# Fitting a nanobody to an acidic face of glutaredoxin

This site on glutaredoxin posed a mixed chemical problem. Its strands displayed aromatic and aliphatic side chains, which favor being covered, while the neighboring loops carried carboxylates, which need water or polar partners. A nanobody had to accommodate both with its three binding loops, CDR1, CDR2 and CDR3.

The target: MNTIVLYTNGGQESDRCRDLLISLNGEFLEYQLDEDFNDRQFRSEFGERAEYPQVAVGYEHIGGLKETLHYLKEEGLI

The starting nanobody: EVQLLESGGGEVQPGGSLRLSCAASGFTFSRKVMSWYRQAPGKQREWVSVIFTTGSTRYAESVKGRFTISRDNAKNTLYLQMSSLRAEDTAVYYCAKPGFGPDSIYDGGNYYWGQGTLVTVKP

A model of the two together, with the target as the first chain:
């Protein structure tokens, strides 16, 4: 089973992505900026130009909210 | 700083029941996956159960049907209701929160741990 992991900050897109995953009754881990990691760690993992939020499934980086919606549509979940 | 404080352990006869609690602070409890692990004497720490933010739960095969994980987000507290206890359930039980890093929720990798609470099932 591949674990969905959500990396968030306090922004609106992070909130929308969390709400999306909750609405699908998803099993996911959430890591929050300045609670679970700092910006340097985020940049090390996702790149210097990465934006919040980020979603990973298993070992693959899916992307932000738009990419997650695309992923979910392709998997038939929306 | 993440703090996890387990309680509720003790001695019990086979077939008995115990309820473990874990008081959590230093993080947004309602948004975090929480787990129970245990470590028997001379053995590696092993996963017992997990509860997701949506309320979905999963259990190790050895405890299915006997243990129930639950949470109270208003009290920042994680619970483990144990019943039909057996000698092999004797262990120190740990509350766990995933830390940043590799994303396995079953392996106990980069986790924050409490001090543990001892459960002893007498012969």

Residues are numbered sequentially along each chain, without an antibody scheme. All structures and binding outcomes here were computed predictions, and none was measured experimentally. A script chose the mutations, and each candidate was compared with its parent, the best design up to that point.

## D103H

Asp103 in CDR3 only grazed the target's Tyr59. Replacing it with histidine left predicted binding about the same, so the parent stayed. His103 lay against the target's Leu29 and Tyr31 and formed a main-chain hydrogen bond with Gly58, but these added contacts brought no clear advantage.

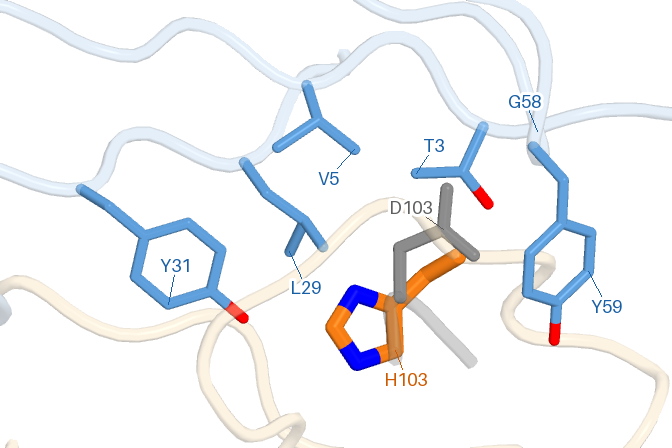
D103H, with the old side chain in gray, the new one in orange, and target residues including Leu29, Tyr31, Gly58 and Tyr59 in blue. In every panel, a dashed line is a polar contact in that particular model; the discussion ignores those that don't recur across predictions.

## F52W+T53S+G99K+D103H

In CDR2, Phe52 rested on the target's Glu27 and Phe28, and Thr53 brushed Phe28. In CDR3, the Gly99 backbone hydrogen-bonded to the target's Tyr31, while Asp103 grazed Tyr59. Changing all four was predicted to boost binding, and this candidate became the parent.

Trp52, Ser53 and Lys99 kept their predecessors' contacts, and His103 touched the target only lightly. Tryptophan's larger ring may have covered the same patch more fully, but the contacts did not explain the gain, and no single mutation could be credited.

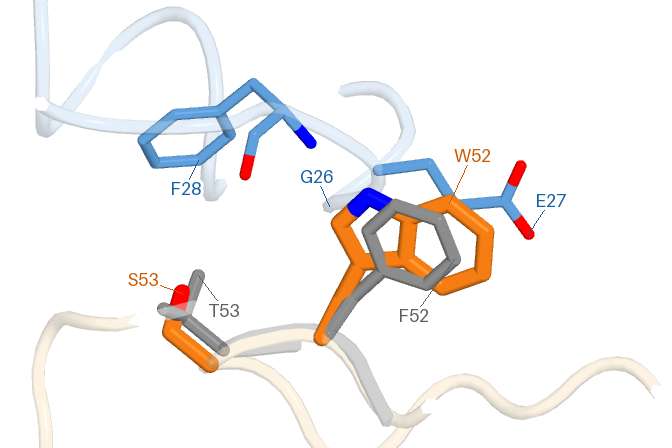
F52W and T53S beside the target's Gly26, Glu27 and Phe28.

## S56T

Ser56 in CDR2 sat against the target's Glu27 and hydrogen-bonded to it. Threonine came out behind in the prediction and was dropped. Thr56 still touched Glu27 but lost the hydrogen bond, perhaps because its extra methyl group turned the hydroxyl away from the carboxylate.

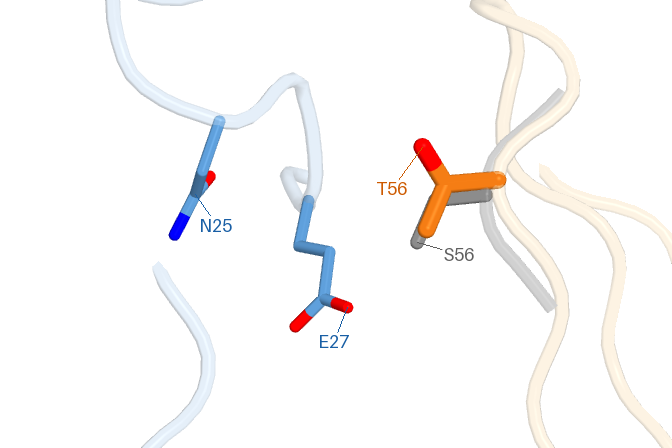
S56T with the target's Asn25 and Glu27.

## S56G

Glycine at the same position removed the side chain that bonded to the target's Glu27. This was a predicted loss, so serine stayed. Gly56 made no stable contact, and the missing hydroxyl plausibly mattered in this parent. Elsewhere, the binder's Tyr106 reached the target's Met1, while Arg31 in CDR1 lost its packing against the target's Arg18.

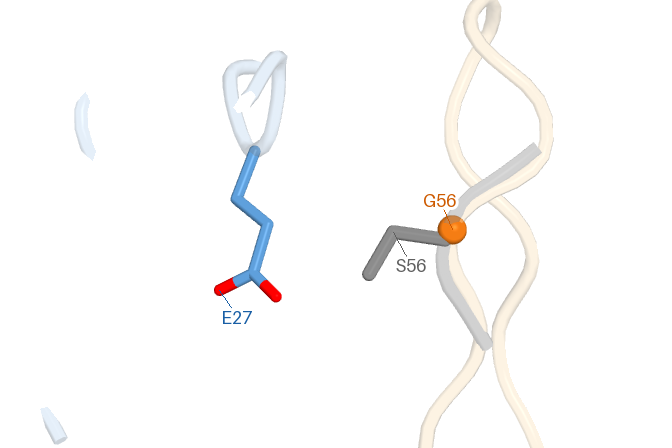
S56G next to the target's Glu27.

## F27R

Phe27 in CDR1 leaned on the target's Glu35, so this mutation put a positive charge near an acid. It was expected to hurt badly and was discarded.

Arg27 formed no salt bridge and hardly reached Glu35, and the binder's Thr28 lost its hydrogen bonds to that residue. New contacts in the other loops did not compensate. The phenyl ring may have held CDR1 in the shape that presented Thr28 to the target.

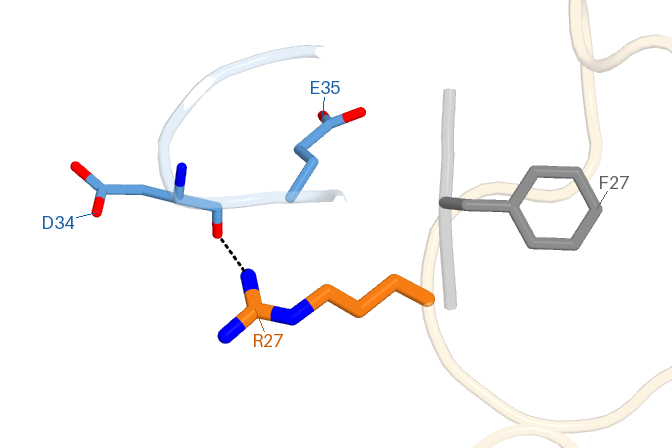
F27R near the target's Asp34 and Glu35.

## F27N+R31Q+R58F+S104I

The binder's Phe27 touched the target's Glu35, and Arg31 lay against the target's Arg18 and Glu30. Arg58 in CDR2 formed a salt bridge with the target's Glu27, while Ser104 in CDR3 had no lasting contact. Replacing them together caused a large predicted loss, and none of the mutations was kept.

The nanobody could no longer be placed reliably, so there were no new contacts to interpret. Given F27R, removal of the phenyl ring was a reasonable suspect, though not an isolated cause.

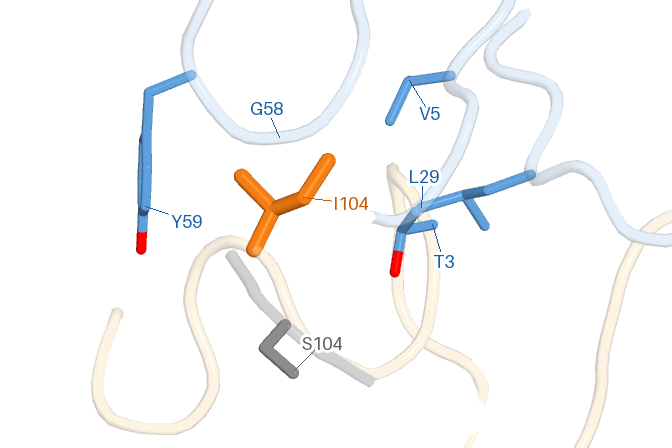
S104I, with the variant overlaid on the parent's pose, near the target's Thr3, Val5, Leu29, Gly58 and Tyr59.

## P102S

Pro102 in CDR3 had no steady partner on the target. With serine in its place, the candidate came out far ahead in the prediction and became the parent.

The Ser102 backbone hydrogen-bonded to the target's Tyr31, and the binder's His103 now settled against the target's Gly58 and bonded to its backbone. Proline has no amide hydrogen and restricts the main chain, so replacing it probably let this stretch of loop fit the surface more closely.

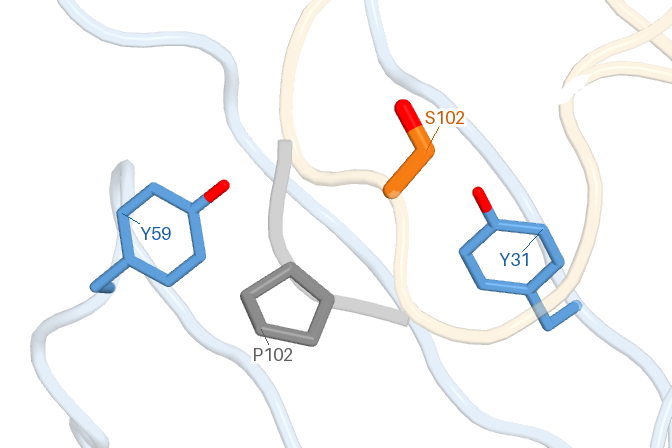
P102S with the target's Tyr31 and Tyr59.

## S56T alongside Ser102

Threonine was tried in the new parent, where Ser56 still touched and hydrogen-bonded to the target's Glu27. Predicted binding was essentially unchanged, and serine was retained. Thr56 again kept the contact and lost the bond. A better-seated CDR3 may have made that bond less important.

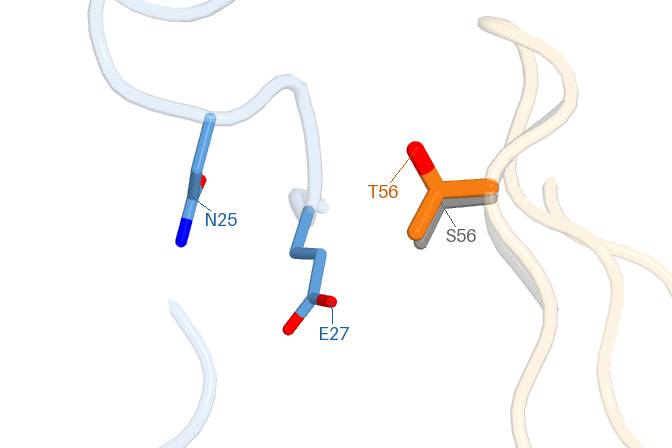
S56T beside the target's Asn25 and Glu27.

## W52H+T54G+K99P+H103G

In CDR2, Trp52 covered the target's Glu27 and Phe28, and Thr54 met Ile22 and Gly26. In CDR3, the Lys99 backbone bonded to the target's Tyr31, while His103 engaged Val5, Tyr7, Gly58 and Tyr59. Mutating all four was predicted to diminish binding sharply, and the parent stood.

No dependable pose emerged. The mutations cut back contacting side chains in both loops and removed the amide hydrogen at position 99, any of which could have contributed.

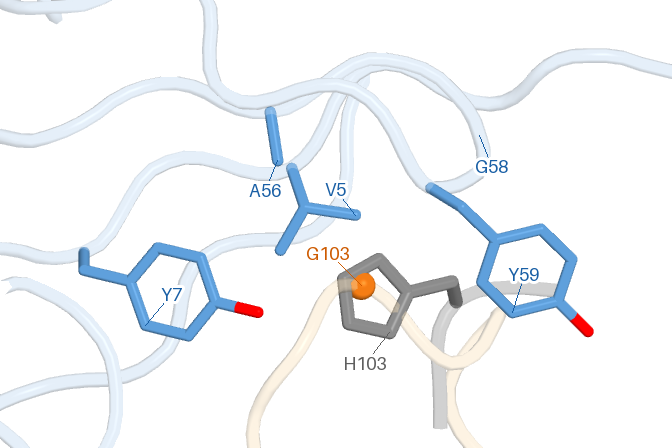
H103G among the target's Val5, Tyr7, Ala56, Gly58 and Tyr59.

## F100A

Phe100 in CDR3 nestled among the target's Tyr7, Tyr31, Phe37 and Gln41. Trimming it to alanine made little difference to the prediction, and phenylalanine stayed.

Ala100 touched the target's Tyr31, Asp36 and Phe37. The binder's Pro98 gained contact with Tyr31, and the backbones of its Gly101 and His103 bonded to the target's Tyr7 and Tyr59, respectively. These adjustments may have offset the missing ring.

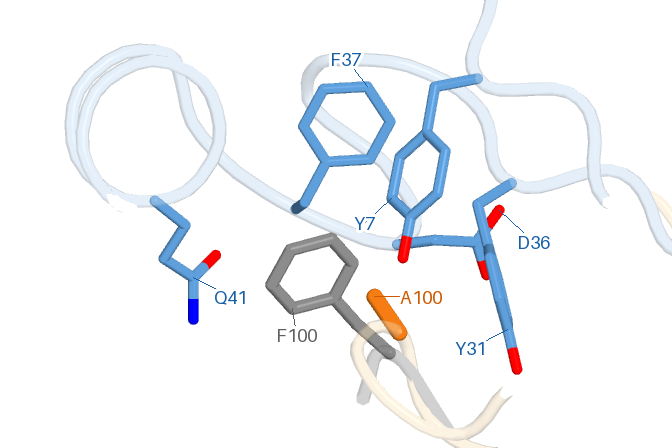
F100A amid the target's Tyr7, Tyr31, Asp36, Phe37 and Gln41.

## I105P

Ile105 in CDR3 rested against the target's Leu29. Proline here was expected to help, and it was carried forward. Pro105 contacted the target's Thr3 instead. Its compact ring may have suited that spot or steadied the loop, a reminder that proline's effect depends on where in a loop it falls.

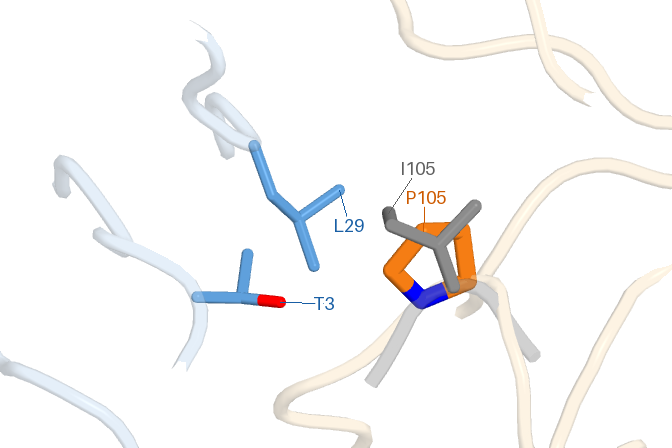
I105P with the target's Thr3 and Leu29.

## R31A

Arg31 in CDR1 lay against the target's Glu30 and Arg18, bringing two positive charges close together. Alanine came out roughly level in the prediction and was not adopted. Ala31 merely brushed the target's Gln32, so relief from repulsion may have been balanced by lost packing.

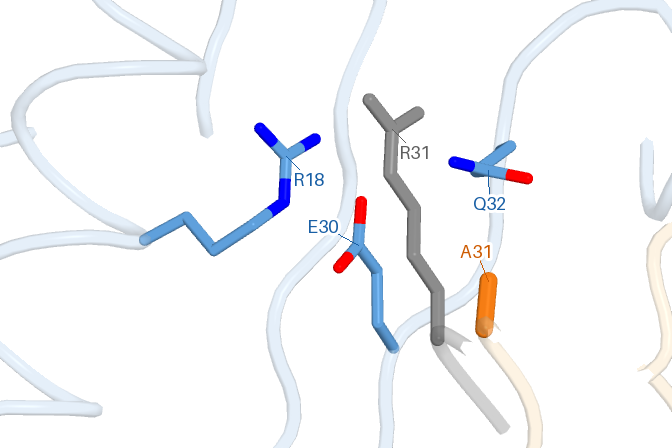
R31A near the target's Arg18, Glu30 and Gln32.

## S104N

Ser104 in CDR3 now skimmed the target's Thr3 and Leu29. Asparagine brought neither a predicted gain nor a loss, leaving the parent in place. Asn104 made the same faint contacts, and its amide apparently found nothing useful to bond with.

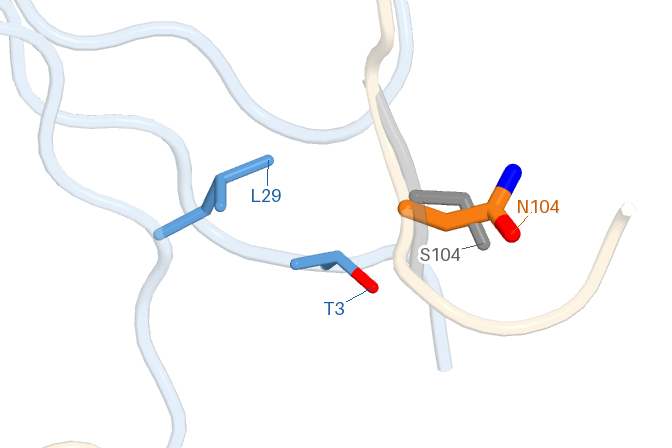
S104N beside the target's Thr3 and Leu29.

## K97N+S102K+P105H+Y106N

These mutations all fell in CDR3. Lys97 formed a salt bridge with the target's Asp36, Ser102 bonded to its Tyr31, Pro105 sat on its Thr3, and Tyr106 grazed its Thr3 and Glu27. The candidate fell far behind in the prediction and was set aside.

Its pose was too uncertain to read. Losing the salt bridge or reshaping the loop could have been responsible, but the effects could not be separated.

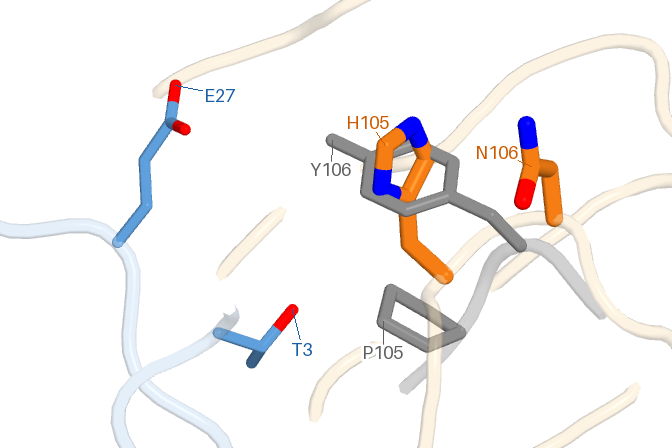
P105H and Y106N, with the variant overlaid on the parent's pose, near the target's Thr3 and Glu27.

## P105F

The binder's Pro105, resting on the target's Thr3, was exchanged for phenylalanine. This was predicted to diminish binding, so proline remained.

Phe105 only skimmed the target's Thr3 and Leu29. In CDR2, Trp52 lost its packing against Thr3, as did Arg58 against the target's Glu27. Since proline had also outperformed isoleucine, compactness or backbone shape probably counted for more here than hydrophobic bulk.

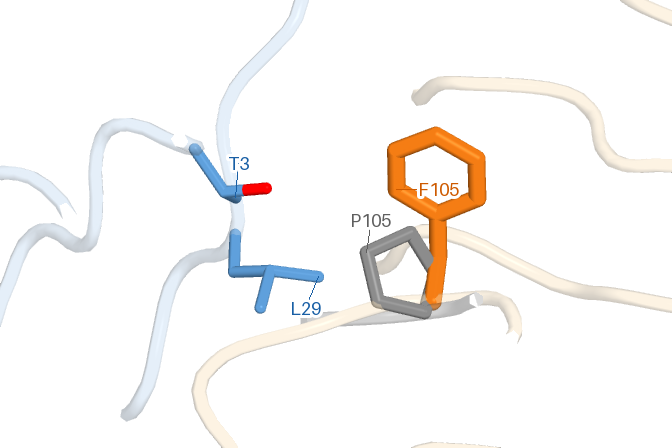
P105F with the target's Thr3 and Leu29.

## W52F+S53T+S102P+H103G

Three positions returned to their starting residues, and His103 became glycine. In the parent, Trp52 covered the target's Thr3, Glu27 and Phe28, Ser53 brushed its Phe28, Ser102 bonded to its Tyr31, and His103 engaged its Gly58 and Tyr59. The result was a steep predicted loss, and the candidate was rejected.

The nanobody shifted on the target. Phe52 retained only Glu27, and the other three new residues had no stable contact. Undoing P102S likely contributed, although the other mutations may have shared the blame.

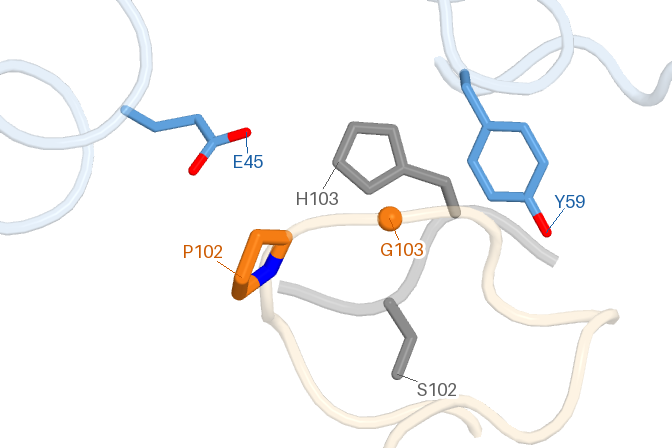
H103G and S102P, with the parent overlaid on the new pose, near the target's Glu45 and Tyr59.

## R58Q

Arg58 in CDR2 lay along the target's Glu27 and formed a salt bridge with it. The prediction hardly moved with glutamine, and arginine was kept. Gln58 hydrogen-bonded to the same carboxylate, suggesting that a neutral donor could stand in for the charge.

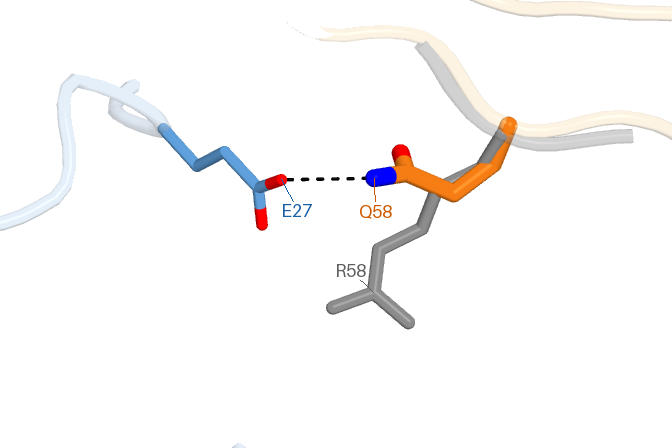
R58Q facing the target's Glu27.

## The resulting design

The best design carried F52W+T53S+G99K+P102S+D103H+I105P. It came out far ahead of the starting nanobody in the prediction, with a confidently modelled interface.

Its sequence: EVQLLESGGGEVQPGGSLRLSCAASGFTFSRKVMSWYRQAPGKQREWVSVIWSTGSTRYAESVKGRFTISRDNAKNTLYLQMSSLRAEDTAVYYCAKPKFGSHSPYDGGNYYWGQGTLVTVKP

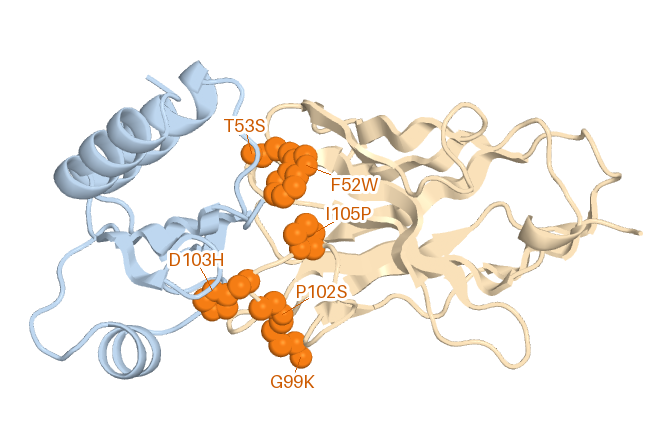
The final complex, with the target in pale blue, the binder in pale orange and the side chains that differ from the start as orange spheres.

## What this target wants from a binder

The predictions favored a CDR3 whose backbone could reach the target's Tyr31, as it did from binder positions 99 and 102. Serine in place of proline at 102 gave the largest gain from a single mutation, with His103 alongside it bonding to the target's Gly58. At binder position 105, proline did better than larger hydrophobic residues. Position 100 tolerated alanine despite its aromatic surroundings, and 104 accepted either serine or asparagine.

In CDR2, the favored arrangement had an aromatic residue at 52 over the target's Glu27 and Phe28, although tryptophan's contribution was never isolated, and Thr54 bonded to the target's Gly26 backbone. Hydrogen-bond donors suited Glu27: serine was the safest choice at binder position 56, and either arginine or glutamine served at 58.

The target's Glu35 and Asp36 were met by the binder's Phe27, Thr28, Lys32 and Lys97, supplying a ring, a hydroxyl and positive charges. Only Phe27 was tested alone, and arginine was a poor substitute even beside an acid. The binder's Arg31, by contrast, appeared dispensable. Overall, the predictions argued against giving up the ring at 27, restoring proline at 102, putting a bulky aromatic at 105, or replacing several contacting residues with ones unable to make the same interactions.